# Fitting a minibinder to a GNAT family acetyltransferase

The surface in question is a patch of hydrophobic side chains, flanked by a polar loop and several charged residues. It belongs to a GNAT family acetyltransferase from unclassified Gammaproteobacteria, and a 90-residue minibinder covers it mainly with its first helix. All structures and binding outcomes here are computed, not measured.

Target sequence: MKLEDLKNCIESELDEIYALNQSLTPMLGALKDIQHLKRLINMSKCSKGLKIKGRIAAFMICFREDSEYESKNYLYFNRKYKEFLYVDRIGVSKNLENTGLGSILYKYIIENFGEDLKICAEINTKPMNKKSIIFHEKHDFKRILEKCYNENYKVVYMERNAR

Starting binder: MDEEELRENLETLLFVLIFRLDEKARKEGSPKPDKELEERIDKFFEDPDRSPDELIEAAKEILEDFFKEFGFDDKELEEYYERLEKLKKR

Co-folded model of the target and the binder:
């Protein structure tokens, strides 16, 4: 198993990441196309993939403050904090859930950023993503604010303080 | 879950274990996992006639051998047992 920088991915690997992202909607935000994925990777502070036997099994994309990312959820944090790491998405292949891939990606983030930076995320509460909420609480994230966008889209903002 | 999917999940769980041991060895100066371990994992899964219960039990034995050799704490070991148990239920 190998941890890879997404900025170094070839086109076939980007196709795999795109397909994986779309298979995990609506818990992950939908991407319009591969160019949209490339733009997110280019704006990111940290974008990593886990490869197993030459195939992408999981990935993450994270942004720092004052990036060009236009998500309303990201902008909430960007207006509130001068310095933070925003975990935009972590995707794990559904057939490989509960094998620990997500935990590896989060431990990487915490070890590389968690001493210096507050880490911020948003998790769906409608449609409900209970697994992700429990996972974040296990990693010392706390629920900060529930945000209702409409009757079909609600999120909770979660934060882990720097240590 | 069919047998191929179970094999893939068990193999992935063991690769996650190896990755964690390598990180632990790098940080703490413990012995690193080596090619002998990787070969044991490959040999373990090369037999297509093993039942799901046999695969799970052998994965558990590999986990226990690594716990004894490389010193997982009780919390980390419990995480891996919980993952194995969830795979049994699927």
């Amino acid at each position: 198993m190998k941890l890879e920088d997404l900025k170094n991915c070839i086109e076939s690997e980007l196709d795999e990441i795109y397909a994986l992202n779309q298979s995990l909607t609506p818990m992950l935000g939908a991407l319009k196309d591969i160019q949209h994925l490339k733009r997110l990777i280019n704006m990111s502070k940290c974008s990593k993939g886990l490869k197993i036997k030459g195939r992408i099994a999981a990935f993450m994309i994270c942004f720092r403050e004052d990036s060009e990312y236009e998500s309303k959820n990201y902008l909430y944090f960007n207006r509130k904090y001068k310095e933070f790491l925003y975990v935009d998405r972590i995707g794990v292949s559904k057939n490989l859930e509960n094998t620990g891939l997500g935990s590896i990606l989060y431990k990487y983030i915490i070890e590389n950023f968690g001493e210096d930076l507050k880490i911020c995320a948003e998790i769906n509460t409608k449609p409900m993503n209970k697994k992700s909420i429990i996972f974040h609480e296990k990693h010392d994230f706390k629920r900060i604010l529930e945000k209702c966008y409409n009757e079909n889209y609600k999120v909770v903002y979660m934060e882990r303080n720097a240590r | 879950m069919d047998e191929e999917e179970l094999r893939e999940n068990l193999e992935t769980l063991l690769f996650v274990l190896i990755f964690r041991l390598d990180e632990k060895a790098r940080k703490e100066g413990s012995p690193k996992p080596d090619k002998e371990l990787e070969e044991r994992i490959d040999k373990f899964f090369e037999d297509p006639d093993r039942s799901p219960d046999e695969l799970i039990e052998a994965a558990k034995e590999i986990l226990e051998d690594f716990f004894k050799e490389f010193g997982f704490d009780d919390k980390e070991l419990e995480e891996y047992y919980e993952r194995l148990e969830k795979l049994k239920k699927r």

Each trial alters the reference, meaning the best design so far.

## Trial 1: p.Phe19Leu

The binder's Phe19, in helix 1, rests against target Met1 and Ile104. The p.Phe19Leu variant is predicted to be a far worse binder than the reference. It has no reliable docked position, perhaps because leucine cannot fill the space the aromatic ring covers.

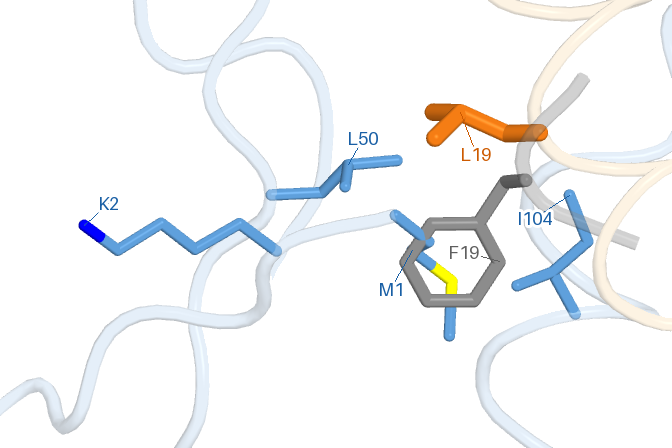
Binder p.Phe19Leu near target Met1, Lys2, Leu50 and Ile104, with the old side chain gray, the new one orange and target residues blue. Here and below, any dashes link polar atoms that lie close in one sampled model; the description keeps to bonds found in a majority of the models.

## Trial 2: p.Lys86Arg

In binder helix 4, Lys86 touches target Asn98. With p.Lys86Arg, the modelled interface binds far worse. No dependable complex emerges, and since the charge is preserved, the old contact hardly explains so large a loss.

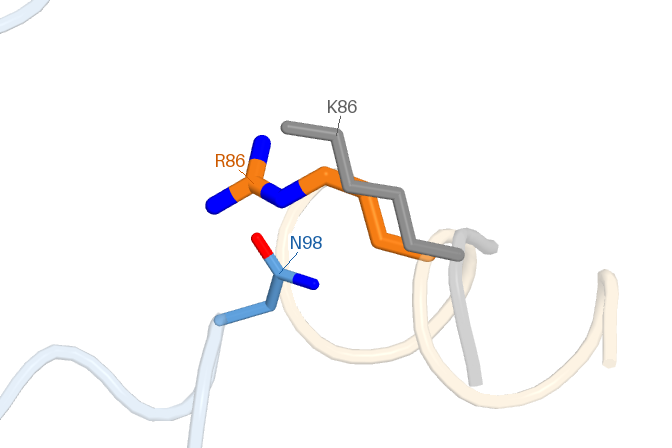
Binder p.Lys86Arg, overlaid on the reference's pose, beside target Asn98.

## Trial 3: p.Leu17Val

Leu17, in binder helix 1, has no consistent target contact. Here p.Leu17Val is predicted to help binding, and it joins the reference. Valine also stays off the target, but binder Asp42 and Glu46 gain salt bridges to target Lys53, while binder Asn9 leaves target Leu96. The smaller side chain may let the binder's helices settle differently.

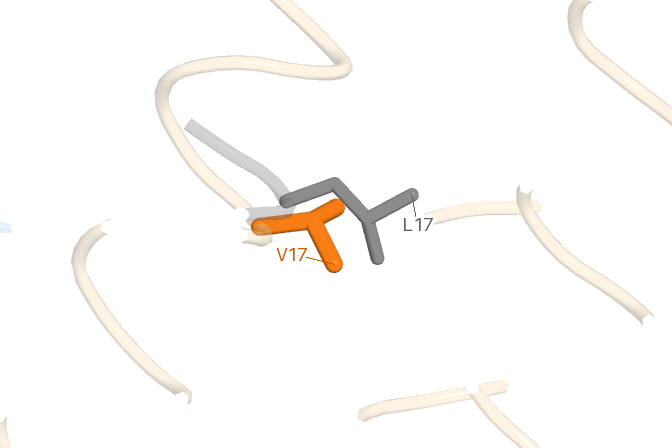
Binder p.Leu17Val, with no target residue near enough to draw.

## Trial 4: p.Asn9Val and p.Val16Phe

In helix 1, binder Asn9 hydrogen-bonds to the backbone of target Asn95 and touches Thr99. Binder Val16 nestles among target Met1, Gly100, Leu101 and Ile104. Introducing both changes sharply decreases predicted affinity, leaving no credible binding arrangement. Phenylalanine may be too bulky here, though the changes cannot be judged separately.

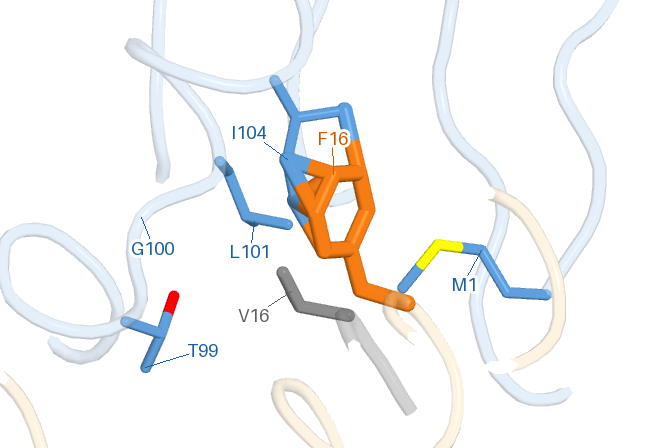
Binder p.Val16Phe among target Met1, Thr99, Gly100, Leu101 and Ile104.

## Trial 5: p.Asn9Lys

This time binder Asn9, which meets target Asn95 and Thr99, changes alone. The lysine strengthens predicted binding and is carried forward. It lies along target Asn95, Leu96 and Thr99, and binder Glu5 regains contact with that asparagine. The long side chain's packing seems to outweigh the lost hydrogen bond.

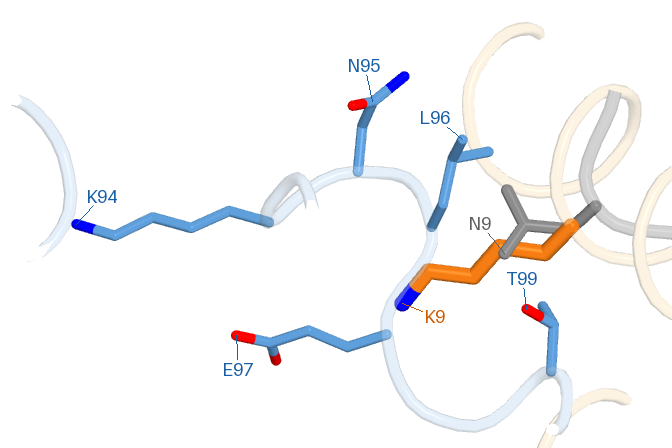
Binder p.Asn9Lys beside target Lys94, Asn95, Leu96, Glu97 and Thr99.

## Trial 6: p.Glu8His and p.Thr12Phe

In helix 1, binder Glu8 hydrogen-bonds to target Asn95 and touches Leu96, while binder Thr12 sits against target Ile52, Leu96, Thr99 and Leu101. The double variant looks like a far worse binder in the prediction, and its placement is uncertain. A ring may overfill the threonine's site, but the histidine could also be responsible.

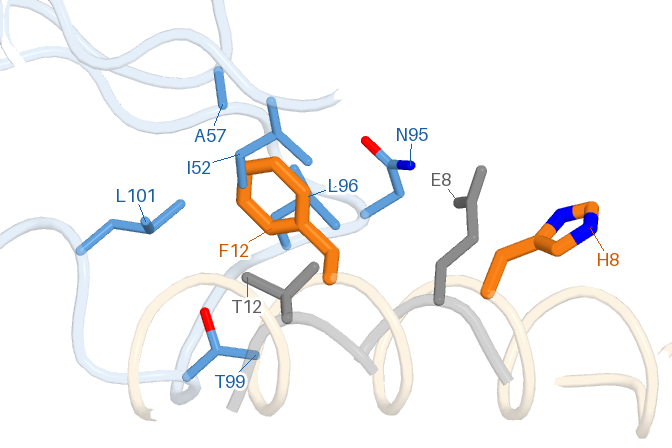
Binder p.Glu8His and p.Thr12Phe, overlaid on the reference's pose, near target Ile52, Asn95, Leu96, Thr99 and Leu101.

## Trial 7: p.Phe19Thr

Binder Phe19 now covers target Leu3 as well as Met1 and Ile104. With p.Phe19Thr, the interface is expected to bind far worse. As with leucine, no convincing complex forms, suggesting that this hydrophobic patch needs a large side chain.

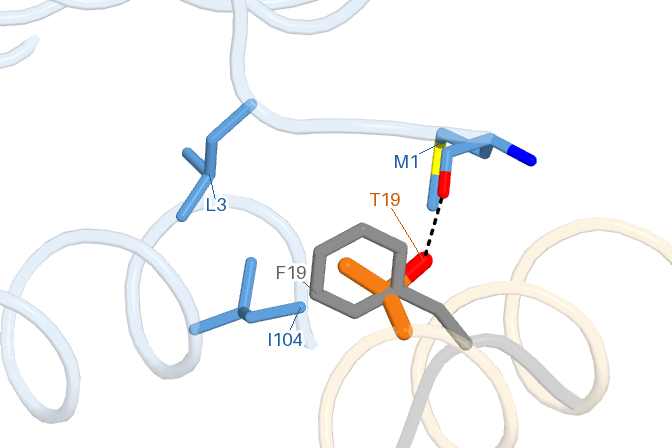
Binder p.Phe19Thr beside target Met1, Leu3 and Ile104.

## Trial 8: p.Lys9Arg and p.Leu13Val

Binder Lys9 lines target Asn95, Leu96 and Thr99, and binder Leu13, a helical turn away, grazes that threonine. Together the changes hinder predicted binding. Binder Arg9 hydrogen-bonds to the backbone of target Lys94, Asn95 and Glu97, and binder Val13 meets target Thr99. However, Arg9 misses target Leu96 and binder Arg83 leaves target Asn98, so the new bonds may not repay the lost packing.

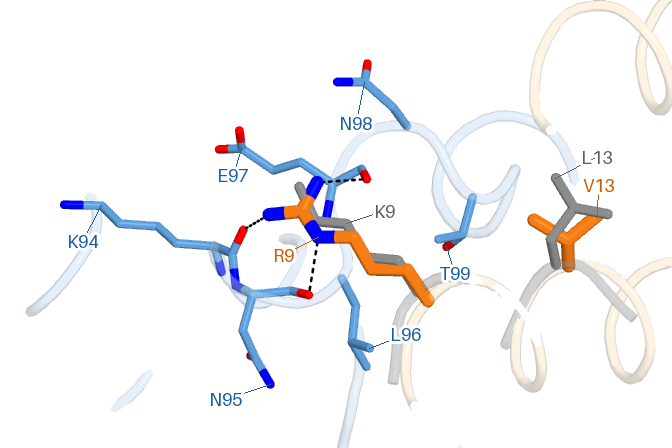
Binder p.Lys9Arg and p.Leu13Val along target Lys94 through Thr99.

## Trial 9: p.Asp42Glu and p.Arg83Asp

Binder Asp42, in helix 2, pairs with target Lys53. Binder Arg83, in helix 4, touches target Asn98, Thr99 and Gly100 and hydrogen-bonds to Ser103. Introducing both changes increases computed affinity, giving a new reference.

Binder Glu42 keeps the salt bridge and also leans on target Lys53. Binder Asp83 touches only target Asn98, joined there by binder Lys86. Longer reach could help, as could more negative charge near a lysine-bearing surface, but neither change is isolated.

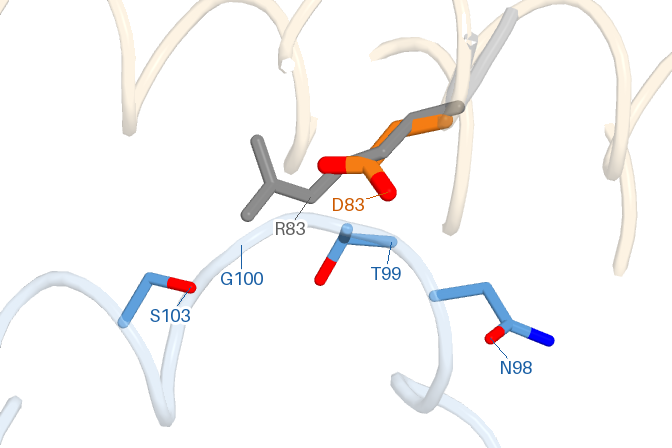
Binder p.Arg83Asp near target Asn98, Thr99, Gly100 and Ser103.

## Trial 10: p.Glu11Gly and p.Glu79Ile

Binder Glu11, in helix 1, forms a salt bridge with target Lys53. Binder Glu79, in helix 4, pairs with target Lys107 and touches Lys138. Replacing both greatly weakens predicted binding. The glycine makes no lasting contact, the isoleucine meets target His139, and binder Glu46 also loses target Lys53. Lost charge pairing is a likely cause, and glycine may loosen the helix.

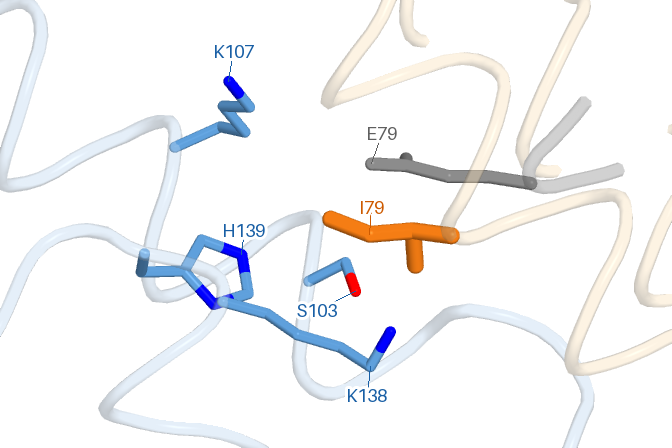
Binder p.Glu79Ile near target Ser103, Lys107, Lys138 and His139.

## Trial 11: p.Glu42Thr

Binder Glu42 lies against target Lys53 in a salt bridge. The p.Glu42Thr variant is predicted to bind about as well as the reference, which stays in place. Threonine only brushes the lysine, but binder Phe15 now contacts it. This bridge appears dispensable, perhaps because other acidic partners remain.

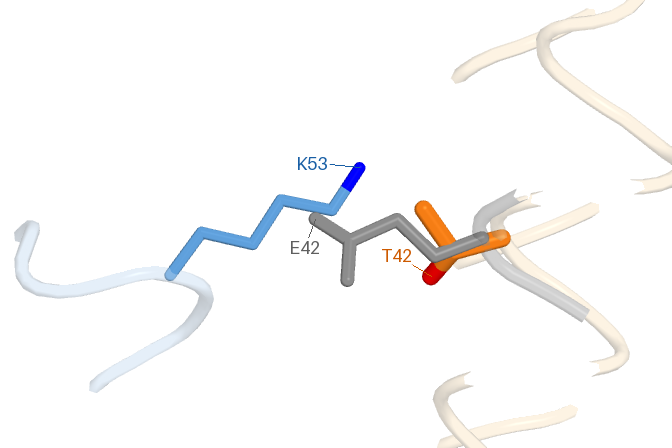
Binder p.Glu42Thr beside target Lys53.

## Trial 12: p.Val16Ser and p.Asp34Gln

Binder Val16 contacts target Met1, Gly100, Leu101 and Ile104, while Asp34, in a binder loop, has no regular target partner. With both changed, the modelled interface binds about the same, and neither change is kept. The serine touches target Gly100 and hydrogen-bonds to the target backbone at Thr99, as the glutamine does at Met1. These bonds may offset the lost hydrophobic contact.

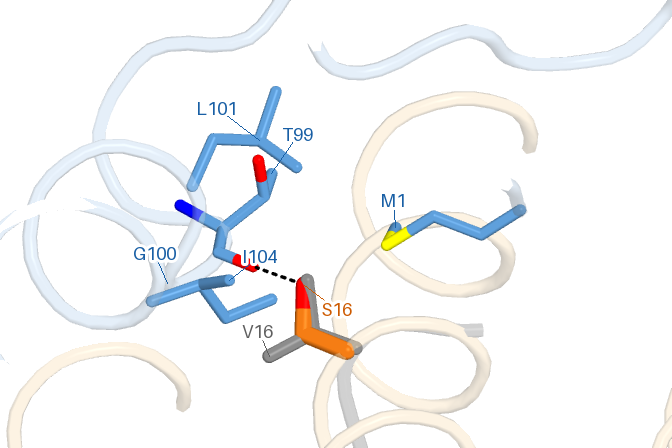
Binder p.Val16Ser among target Met1, Thr99, Gly100, Leu101 and Ile104.

## Trial 13: p.Thr12Val and p.Arg20Thr

Binder Thr12 touches target Ile52, Thr99 and Leu101. Further along helix 1, Arg20 pairs with target Glu111 while lying against the like-charged target Lys107. The changes severely hinder predicted binding. The valine keeps its predecessor's contacts and adds target Leu96, but binder Thr20 loses hold of the target and binder Glu76 loses its bridge to target Lys107. That points toward the missing arginine, without proving it.

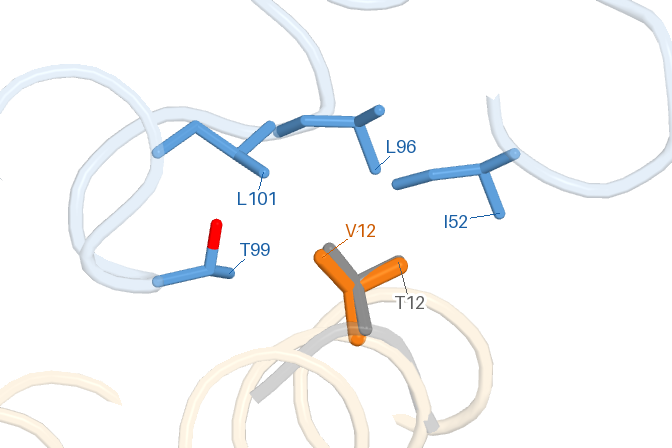
Binder p.Thr12Val among target Ile52, Leu96, Thr99 and Leu101.

## Trial 14: p.Tyr81Ala

Tyr81, in binder helix 4, makes no sustained target contact. Introducing p.Tyr81Ala leaves computed affinity essentially unchanged, so the reference stands. Alanine makes none either, suggesting that this position matters little to the interface.

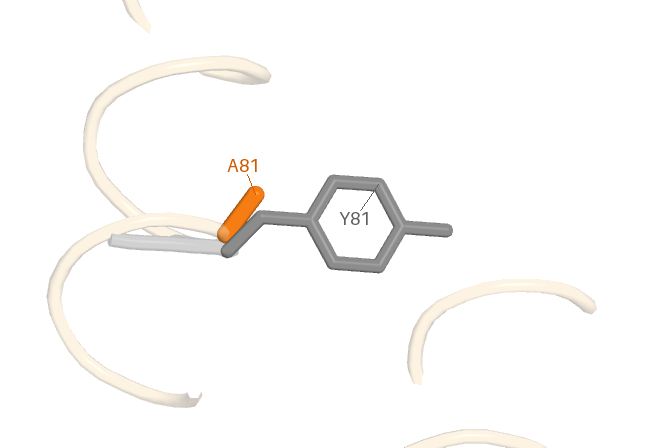
Binder p.Tyr81Ala, with no target residue close enough to show.

## Trial 15: p.Glu42Tyr

Binder Glu42 still pairs with target Lys53. Changing it to tyrosine weakens predicted binding. The ring finds no stable target contact, and binder Glu46 loses its own bridge to that lysine. Since threonine is tolerated here, disturbing the neighboring bridge may be the real cost.

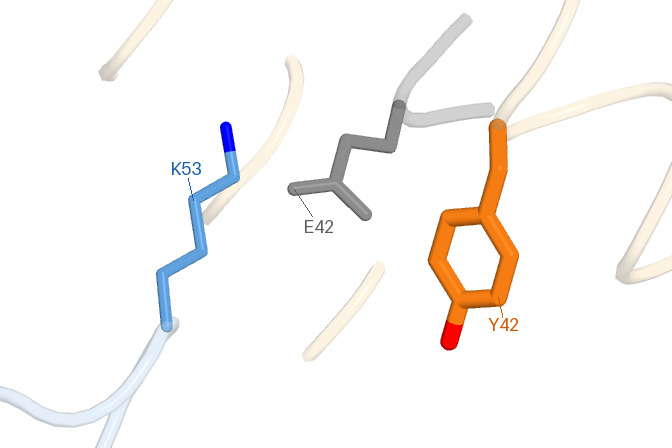
Binder p.Glu42Tyr beside target Lys53.

## The resulting design

The best design comes from trial 9 and carries p.Asn9Lys, p.Leu17Val, p.Asp42Glu and p.Arg83Asp. It is predicted to bind far better than the start, with a confidently modelled interface.

Final binder: MDEEELREKLETLLFVVIFRLDEKARKEGSPKPDKELEERIEKFFEDPDRSPDELIEAAKEILEDFFKEFGFDDKELEEYYEDLEKLKKR

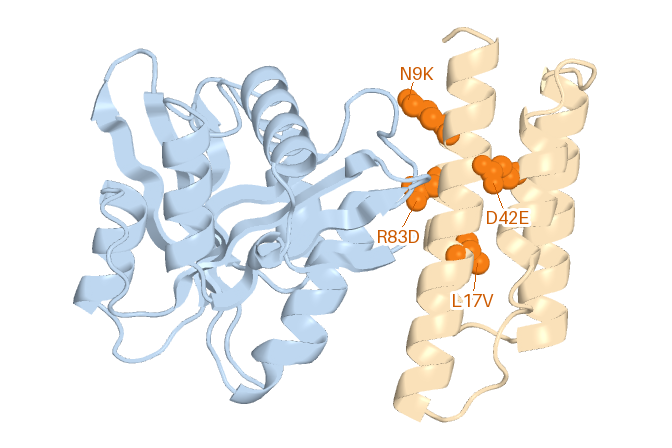
The final complex, with the target pale blue, the binder pale orange and changed side chains as orange spheres.

## What this target wants

The predictions favor an interface carried by binder helix 1. Its large aromatic Phe19 covers target Met1, Leu3 and Ile104, its compact Thr12 and Val16 sit around target Leu101, and its Glu8 and Lys9 line target Asn95 and Leu96. Away from the contact surface, valine is preferred to leucine at binder position 17.

Around that core, they favor complementary charges: binder Glu11 and Glu46 for target Lys53, binder Glu76 and Glu79 for target Lys107, and binder Arg20 and Lys27 for target Glu111. Binder position 42 accepts glutamate or threonine, while binder Asp83 and Lys86 meet target Asn98.

In the binder, the predictions argue against shrinking Phe19, or placing tyrosine at 42 or arginine at 86. Less certainly, because the changes come in pairs, they also discourage bulky rings at 12 and 16, arginine at 9, and removing the charges at 11, 20 and 79.